The target is a DUF424 family protein from Thermoprotei. Its binding site combines a largely hydrophobic set of strands with neighbouring helical and loop residues, several of them charged.

Target sequence: MNNNEKEEERELFWVNIFRVDNEVIVAICDKELLGKELNDPGLGIRIKIDPKFYGGELLEFDEVLNLLREATMINAIGNNIVQKLIDAGFIDNKSHILLINGVGHVQIMILT

Starting antibody Fv: VH: EVKLQESGAELVKPGASVKLSCKASGYTFLFHYMDWVKQRPGQGLEWIGNIFALTGEKNYNEKFKNKATLTVDTSSSTAYMQLSSLTSDDSAVYYCARGPPGFIVSIDDQDRFWGQGTSVTVSS VL: DIVMTQSQKFMSTSVGDRVSITCKASQNDELDVSWYQQKPGKSPKPLIYWDTDRYTGVPDRFTGSRSGTDFTLTISNVQSEDLADYFCEQENPESRTFGAGTKLELK

In silico complex, binder last:
Amino acid sequence: MNNNEKEEERELFWVNIFRVDNEVIVAICDKELLGKELNDPGLGIRIKIDPKFYGGELLEFDEVLNLLREATMINAIGNNIVQKLIDAGFIDNKSHILLINGVGHVQIMILT
Amino acid sequence: EVKLQESGAELVKPGASVKLSCKASGYTFLFHYMDWVKQRPGQGLEWIGNIFALTGEKNYNEKFKNKATLTVDTSSSTAYMQLSSLTSDDSAVYYCARGPPGFIVSIDDQDRFWGQGTSVTVSS
Amino acid sequence: DIVMTQSQKFMSTSVGDRVSITCKASQNDELDVSWYQQKPGKSPKPLIYWDTDRYTGVPDRFTGSRSGTDFTLTISNVQSEDLADYFCEQENPESRTFGAGTKLELK
């Protein structure tokens, strides 16, 4: 992919933030996943990728990174955002990625 | 292992208030609803309402909207229900029960867990 | 609110029998139903969620089924420990409701 096509293929993610006590939870999903339902009978999981949780703002990953600086917990769903988090060093052990009907999900606790 | 430990039995006077607690452990407290359920002796189950720990979002059965107040203390993973203006009709066992994950994806299982119940007796 | 009706308050059975406990929803919305067992002095024990799925550790003699707004808990090969009260619950997290219960008794 060349630089001239980068804006036409923008990698945007839905991002929402919740602040509870000392926790700052950043909820992220791939753009195309918002509102979709995932069903994985093998895991006993039937869930909606709910706009109430994930449906904040559409952001580029660089903007997501800025929000992650204050995060104490990351909840992310989607193969694209999971790959971005791996590349950015937030996921050291890929065994922590849960596949829900082929869609990657992570919950990361940031301890400082 | 998921545990819900409810507070001890209460003997209270008519017109008073009582605050019941439900301390949770063994799962991610923030990502689940906590339901409260009433059961009078020899009778069925009545859903009082629930609270989602992450957001503080509450849902109430209309019957209990002016009777019960649901809160959480997320730092101690404890849910609370205050019952006000107690009458003999409020004498019952009160359960907390872990709901499914809220509107978020969670790695916790979908199993439903109930506390042991708290007996409230409103004395005449 | 969705009313859940368990029309039989009592049902008599014998060990080894097959019994069916019914629950009817007042509306034909997309809803999910749970089933619970309760013995005197105990908290409710979850049996079934999402109409048909057994909770961990529930014997496979307990099965849930659905036909429209009619929901059924079937107990095959009834054991003496199955003598209890049984409740249905509709699972809308914004407005849960329970059936009044059905007491399964020994003949």
């Amino acid at each position: 992919m060349n630089n001239n096509e980068k804006e036409e293929e923008r990698e945007l993610f839905w991002v929402n933030i919740f602040r509870v006590d000392n926790e700052v939870i950043v909820a992220i999903c791939d753009k195309e996943l918002l509102g979709k339902e995932l069903n994985d009978p093998g895991l006993g999981i039937r869930i909606k990728i709910d706009p109430k949780f994930y449906g904040g703002e559409l952001l580029e990953f660089d903007e997501v990174l800025n929000l992650l600086r204050e995060a104490t917990m990351i909840n992310a769903i989607g193969n694209n955002i999971v790959q971005k988090l791996i590349d950015a060093g937030f996921i050291d052990n890929k065994s922590h990625i849960l596949l829900i009907n082929g869609v990657g999900h992570v919950q990361i606790m940031i301890l400082t | 292992e998921v545990k819900l430990q409810e507070s001890g039995a209460e003997l209270v006077k008519p017109g008073a208030s009582v605050k019941l607690s439900c301390k949770a452990s063994g799962y991610t407290f923030l990502f689940h609803y906590m339901d409260w359920v009433k059961q009078r002796p020899g009778q069925g189950l009545e859903w009082i309402g629930n609270i989602f720990a992450l957001t503080g979002e509450k849902n109430y059965n209309e019957k209990f909207k002016n009777k019960a107040t649901l809160t959480v203390d997320t730092s101690s993973s404890t849910a609370y229900m205050q019952l006000s203006s107690l009458t003999s009709d409020d004498s019952a066992v009160y359960y907390c029960a872990r709901g499914p994950p809220g509107f978020i994806v969670s790695i916790d299982d979908q199993d439903r867990f109930w506390g042991q119940g708290t007996s409230v007796t409103v004395s005449s | 609110d969705i009313v859940m009706t368990q029309s039989q308050k009592f049902m008599s059975t014998s060990v080894g029998d097959r019994v069916s406990i019914t629950c009817k929803a007042s509306q034909n919305d997309e809803l999910d139903v749970s089933w619970y067992q309760q013995k005197p002095g105990k908290s409710p024990k979850p049996l079934i969620y999402w109409d048909t799925d057994r909770y961990t550790g529930v014997p496979d003699r307990f099965t849930g089924s659905r036909s429209g707004t009619d929901f059924t808990l079937t107990i095959s090969n009834v054991q003496s420990e199955d003598l209890a009260d049984y409740f249905c619950e509709q699972e809308n997290p914004e407005s849960r409701t329970f059936g009044a219960g059905t007491k399964l008794e020994l003949k």

All structures and outcomes here are computed, and no affinity has been measured. Numbering runs sequentially along each chain. Binder residues carry the label VH or VL, and unlabelled residues belong to the target. Each mutant is compared with the parent sequence, the best design up to that point.

At the start, the VH loops meet F18, F53, I47 and M73, while VL forms salt bridges with R46 and K52.

## Mutant 1

With VH L30→Y and VH L54→Y, the binder is predicted to grip the target far worse. In the parent sequence, VH L30 grazes V20, E23 and I25, and VH L54 packs against F18 and F53. The mutant cannot be placed reliably on the target. The larger tyrosines may crowd this surface, though either could be responsible. Both leucines stay.

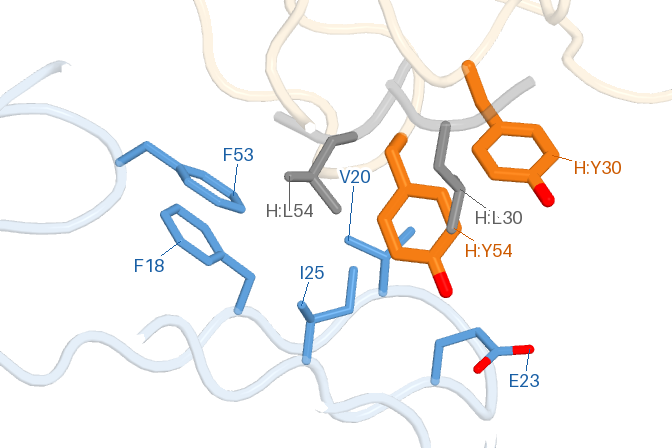
VH L54→Y and VH L30→Y near target F18, V20, E23, I25 and F53, with old side chains gray, new ones orange and target residues blue. Only one of the repeated predictions is pictured each time, with dashes for its possible hydrogen bonds; the description keeps to bonds found in a majority of the models.

## Mutant 2

The VH F31→L variant is expected to be better able to bind. The phenylalanine rests on M73 and Q107, whereas leucine keeps only M73, and neighbouring VH L30 now packs against E23. A smaller hydrophobic side chain may let CDR-H1 settle more closely. This mutant becomes the parent sequence.

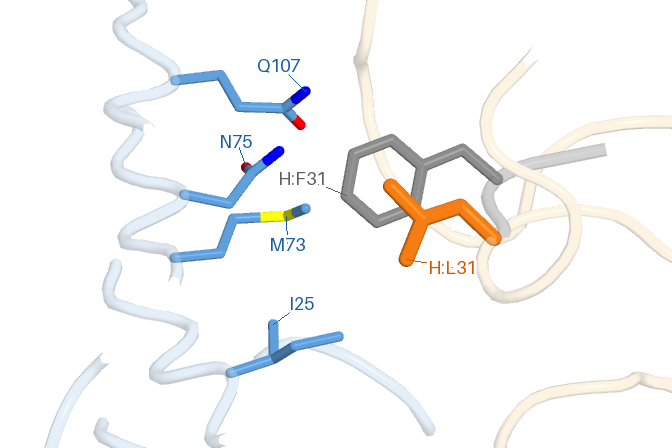
VH F31→L with target I25, M73, N75 and Q107.

## Mutant 3

For VH Y33→I with VH I104→H, the computed verdict is detrimental. Isoleucine cannot make the hydrogen bond from VH Y33 to K52. In the parent sequence, VH I104 sits among I47, I77, I100 and H105, with backbone hydrogen bonds to Y54, N75 and H105. Histidine retains only the I47 contact, plausibly because a polar ring suits this hydrophobic pocket poorly. VH I107 picks up I100 and H105, but neither mutation is kept.

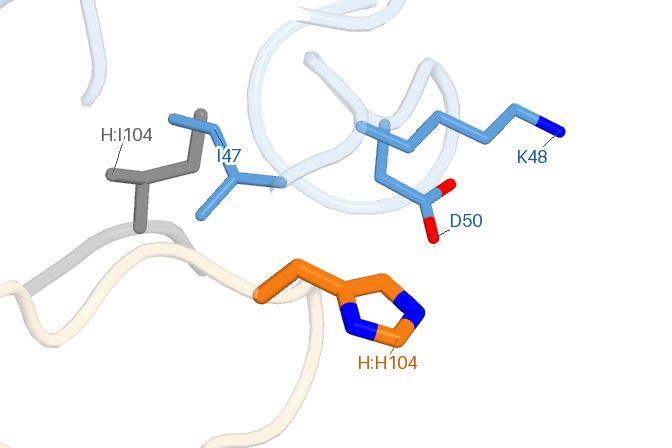
VH I104→H near target I47, K48 and D50, with the old binder laid onto the new pose.

## Mutant 4

With VH G102→D, VH I104→L, VL D32→E and VL E94→V, the modelled grip is much weaker. Where glycine brushes F53, aspartate brings a negative charge close to D50. VH L104 finds hydrophobic partners but loses the backbone bonds to Y54 and N75. VL E32 preserves the salt bridge to R46, while VL V94 gives up the one to K52. Blame cannot be apportioned here, and the parent sequence stands.

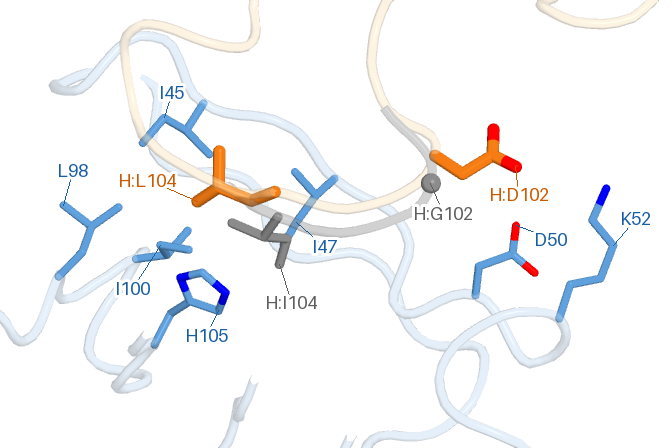
VH I104→L and VH G102→D with target I45, I47, D50, K52, L98, I100 and H105.

## Mutant 5

The variant carrying VH F52→L, VH E57→Q, VH Q110→S and VL E94→G is predicted to be far less able to bind. In the parent sequence, VH F52 lies against F53, VH Q110 skims G44, and both glutamates pair with K52. No dependable pose emerges for the mutant. Removing both charge partners of K52 is a possible but untested cause. All four mutations are dropped.

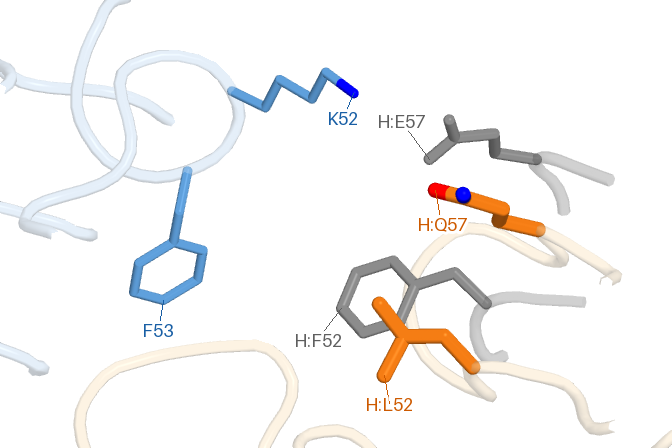
VH E57→Q and VH F52→L beside target K52 and F53.

## Mutant 6

VH F52→M with VH R112→V is computed to be beneficial. Methionine keeps the packing against F53, and its flexibility may ease the fit. VH position 112 makes no lasting target contact as either residue. Elsewhere, VH L30 gains I25 and VH I107 gains L98, extending the hydrophobic interface. Neither mutation can be credited alone, and both enter the parent sequence.

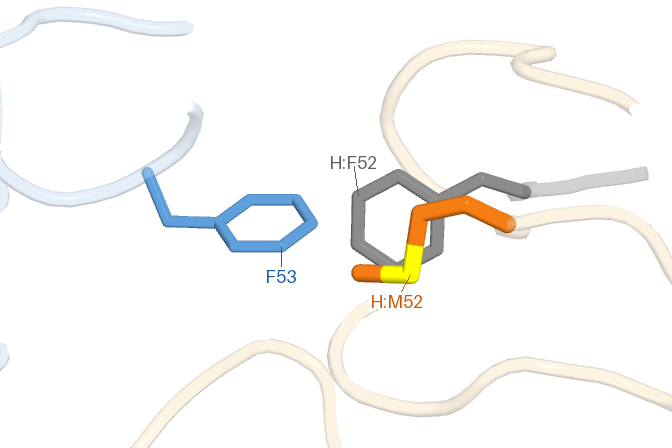
VH F52→M beside target F53.

## Mutant 7

With VH T55→G, the binder is expected to hold the target far less well. Threonine packs against F18, and glycine has no side chain to do so. The pose shifts, and despite some new contacts, VH Y33 loses K52 and F53 while VH M52 loses F53. Threonine therefore seems to help seat CDR-H2 and its neighbours, and it is retained.

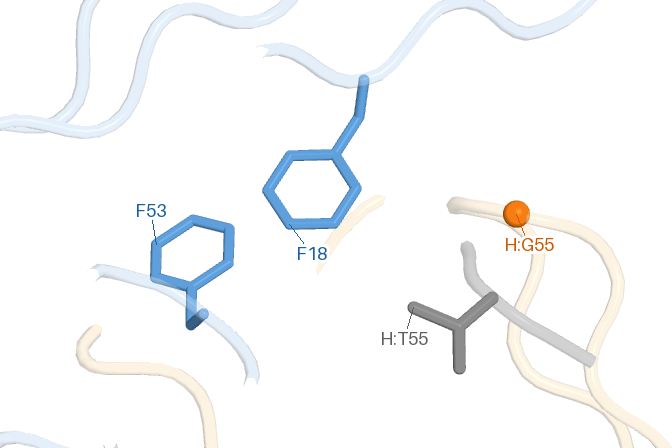
VH T55→G with target F18 and F53.

## Mutant 8

The VH M52→F, VH G102→D variant is modelled as less able to bind. The restored phenylalanine misses F53, and the aspartate only grazes K48. VH L31 and VH L54 take up F53, but VH Y33 loses both partners and VH F103 leaves F18. Phenylalanine did reach F53 in earlier designs, so the aspartate may drive this rearrangement. The parent sequence is unchanged.

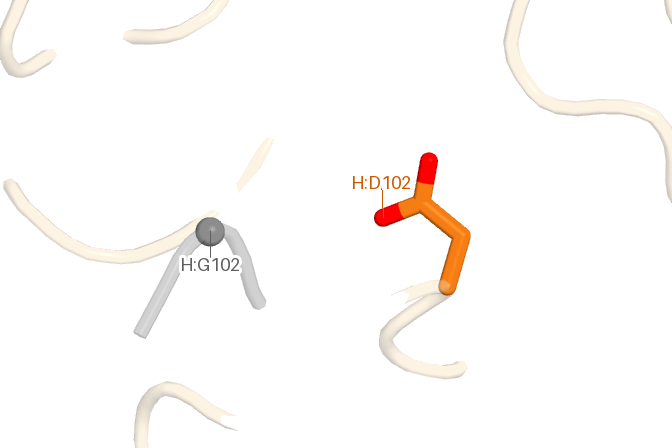
VH G102→D, with the old binder laid onto the new pose and no target residue close enough to be drawn.

## Mutant 9

For VH Y33→D with VH G102→D, the prediction is unfavorable. VH D33 might seem a natural partner for K52, yet it makes no stable contact, and the tyrosine's hydrogen bond and packing against F53 disappear. VH D102 sits at the edge of D50. The pose moves, taking VH M52 off F53 and VH L54 off V20 and I25. Neither mutation is kept.

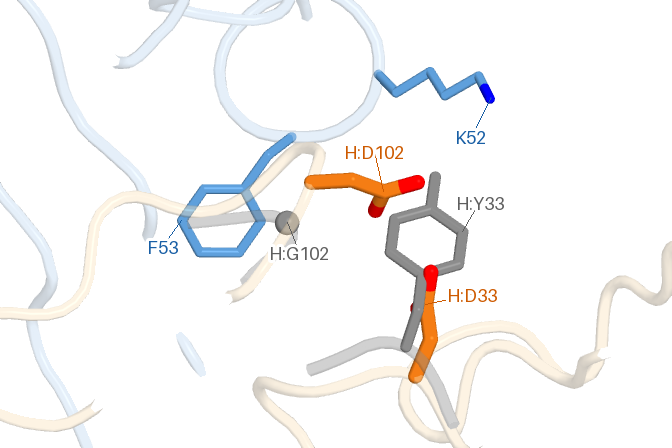
VH Y33→D and VH G102→D with target K52 and F53.

## Mutant 10

With VH T28→F, VH D111→N, VL D53→N and VL E94→V, the predicted grip improves. Threonine scarcely reaches M73 and Q107, whereas phenylalanine packs against M73 and M109, and methionines are good partners for an aromatic ring. VH position 111 stays out of contact, VL N53 brushes G44, and VL V94 gives up a contact with K52 that is by now marginal. VH I104 also gains packing against Y54. The new ring is a plausible contributor but is not tested alone. All four mutations pass into the parent sequence.

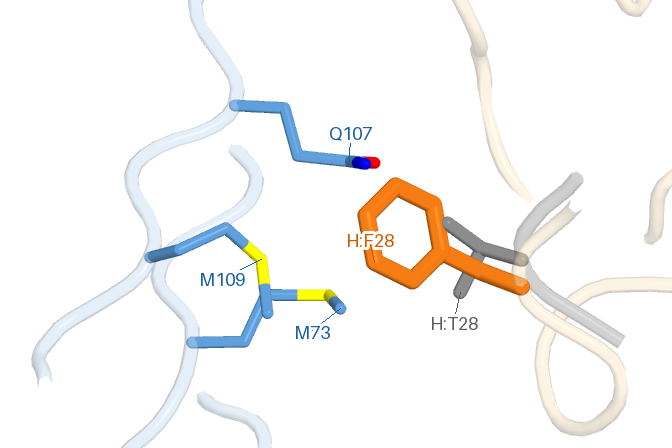
VH T28→F with target M73, Q107 and M109.

## Mutant 11

The VH G102→D variant is expected to bind far more weakly. Glycine lies lightly against D50 and F53, while aspartate merely grazes K48. VH Y33 loses K52 and F53, and VH M52 loses F53, as in mutants 8 and 9. This substitution alone is thus enough to disturb the region. The loop probably needs glycine's small size or backbone freedom, and glycine stays.

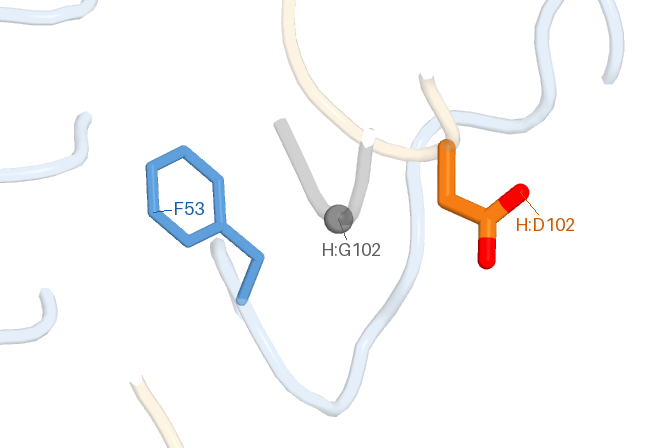
VH G102→D beside target F53.

## Mutant 12

VH G102→D with VH I104→L is computed to be strongly detrimental. Neither new residue holds a steady contact, so the packing and backbone bonds of VH I104 vanish, and VH Y33 and VH M52 again lose their partners. Since the aspartate alone causes a large predicted loss, the effect of leucine remains uncertain. The parent sequence stands.

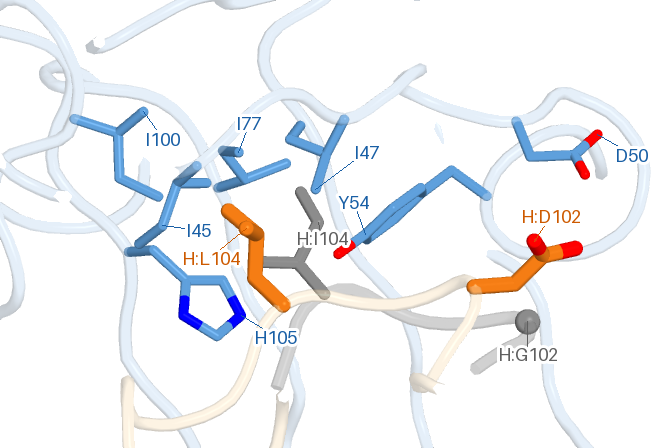
VH I104→L and VH G102→D with target I45, I47, D50, Y54, I77, I100 and H105.

## Mutant 13

With VH Y33→D and VH G102→D, now in the newer parent sequence, the modelled grip is far worse. VH D33 again replaces neither tyrosine contact, and VH D102 only skims K48 and D50. VH F28 gains E23 and I25, which apparently cannot offset VH M52 leaving F53 and VH L54 leaving V20 and I25. The pair is discarded.

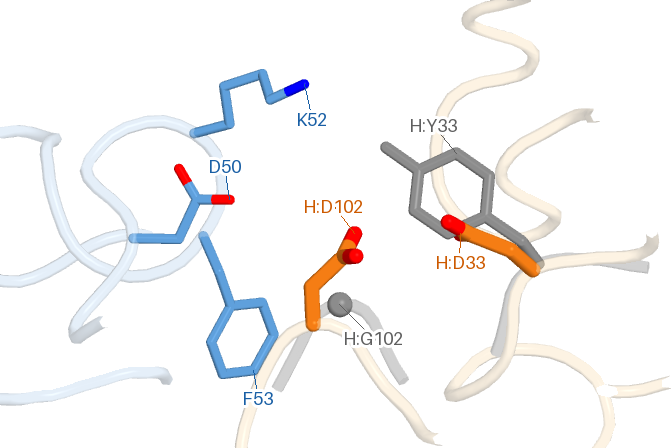
VH Y33→D and VH G102→D with target D50, K52 and F53.

## Mutant 14

The VL T52→S variant is predicted to be about as able to bind as the parent sequence. Neither residue makes a lasting contact with the target, so removing a methyl group probably matters little here. Threonine is retained.

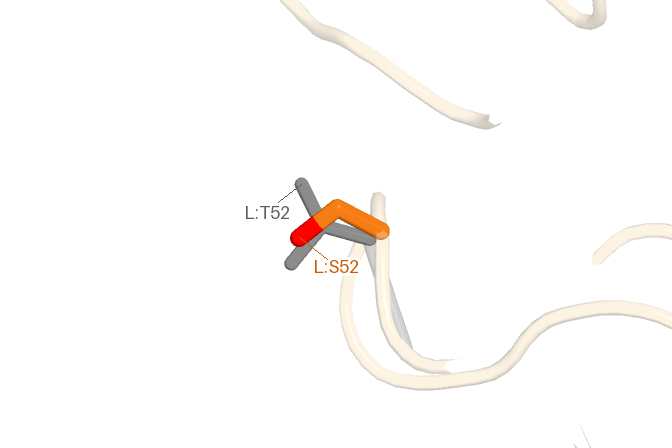
VL T52→S, with no target residue close enough to be drawn.

## Mutant 15

For VH F28→L, VH L31→K, VH T55→S and VH E57→G, the computed verdict is severely detrimental. In the parent sequence, VH F28 and VH L31 cover M73, VH T55 meets F18, and VH E57 pairs with K52. The mutant has no reliable pose. Trimming hydrophobic groups, placing lysine by a methionine and removing a salt bridge could each contribute. None is kept.

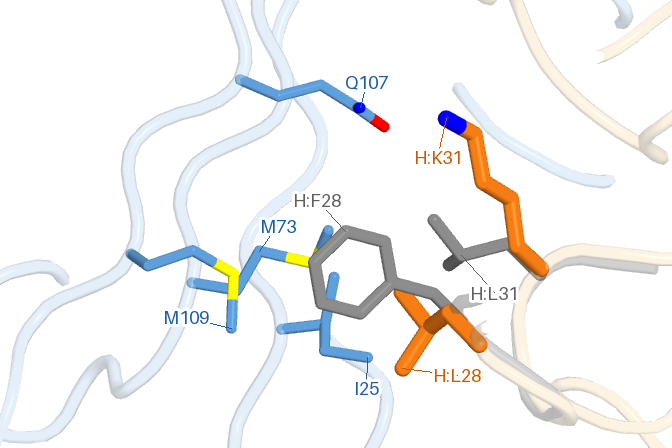
VH F28→L and VH L31→K with target I25, M73, Q107 and M109.

## Final design

Mutant 10 is the best design overall, with a confidently modelled interface and far better predicted binding than the start. It carries VH T28→F, VH F31→L, VH F52→M, VH D111→N, VH R112→V, VL D53→N and VL E94→V.

Final sequence: VH: EVKLQESGAELVKPGASVKLSCKASGYFFLLHYMDWVKQRPGQGLEWIGNIMALTGEKNYNEKFKNKATLTVDTSSSTAYMQLSSLTSDDSAVYYCARGPPGFIVSIDDQNVFWGQGTSVTVSS VL: DIVMTQSQKFMSTSVGDRVSITCKASQNDELDVSWYQQKPGKSPKPLIYWDTNRYTGVPDRFTGSRSGTDFTLTISNVQSEDLADYFCEQENPVSRTFGAGTKLELK

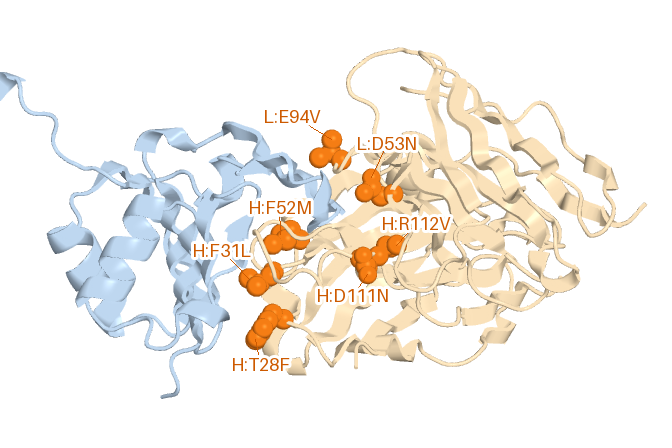
The final complex, with the target pale blue, the binder pale orange and side chains that differ from the start as orange spheres.

## What the target wants

The predictions favor hydrophobic coverage of the strands, with VH F28 and VH L31 over M73, leucines at VH 30 and 54 over V20 and I25, and VH T55 against F18. In CDR-H3, VH F103 spans F18, I25, A27, F53 and Y54. VH I104 fits among I47, Y54, I77 and H105, secured by backbone hydrogen bonds, and VH I107 covers L43, I45 and L98.

The favored design also packs VH M52 and VH Y33 against F53, and VL Y49 and VL W50 against G44. Its polar anchors include VH Y33 and VH E57 at K52, VL D32 at R46, and VH T74 and VH S75 at D21.

The clearest changes to avoid are aspartate at VH 102 and glycine at VH 55, each of which alone causes a large predicted loss. Replacing VH Y33 or VH I104, enlarging the VH 30 and 54 leucines to tyrosine, or removing the charge of VH E57 also looks unfavorable, though the evidence comes only from combined mutations.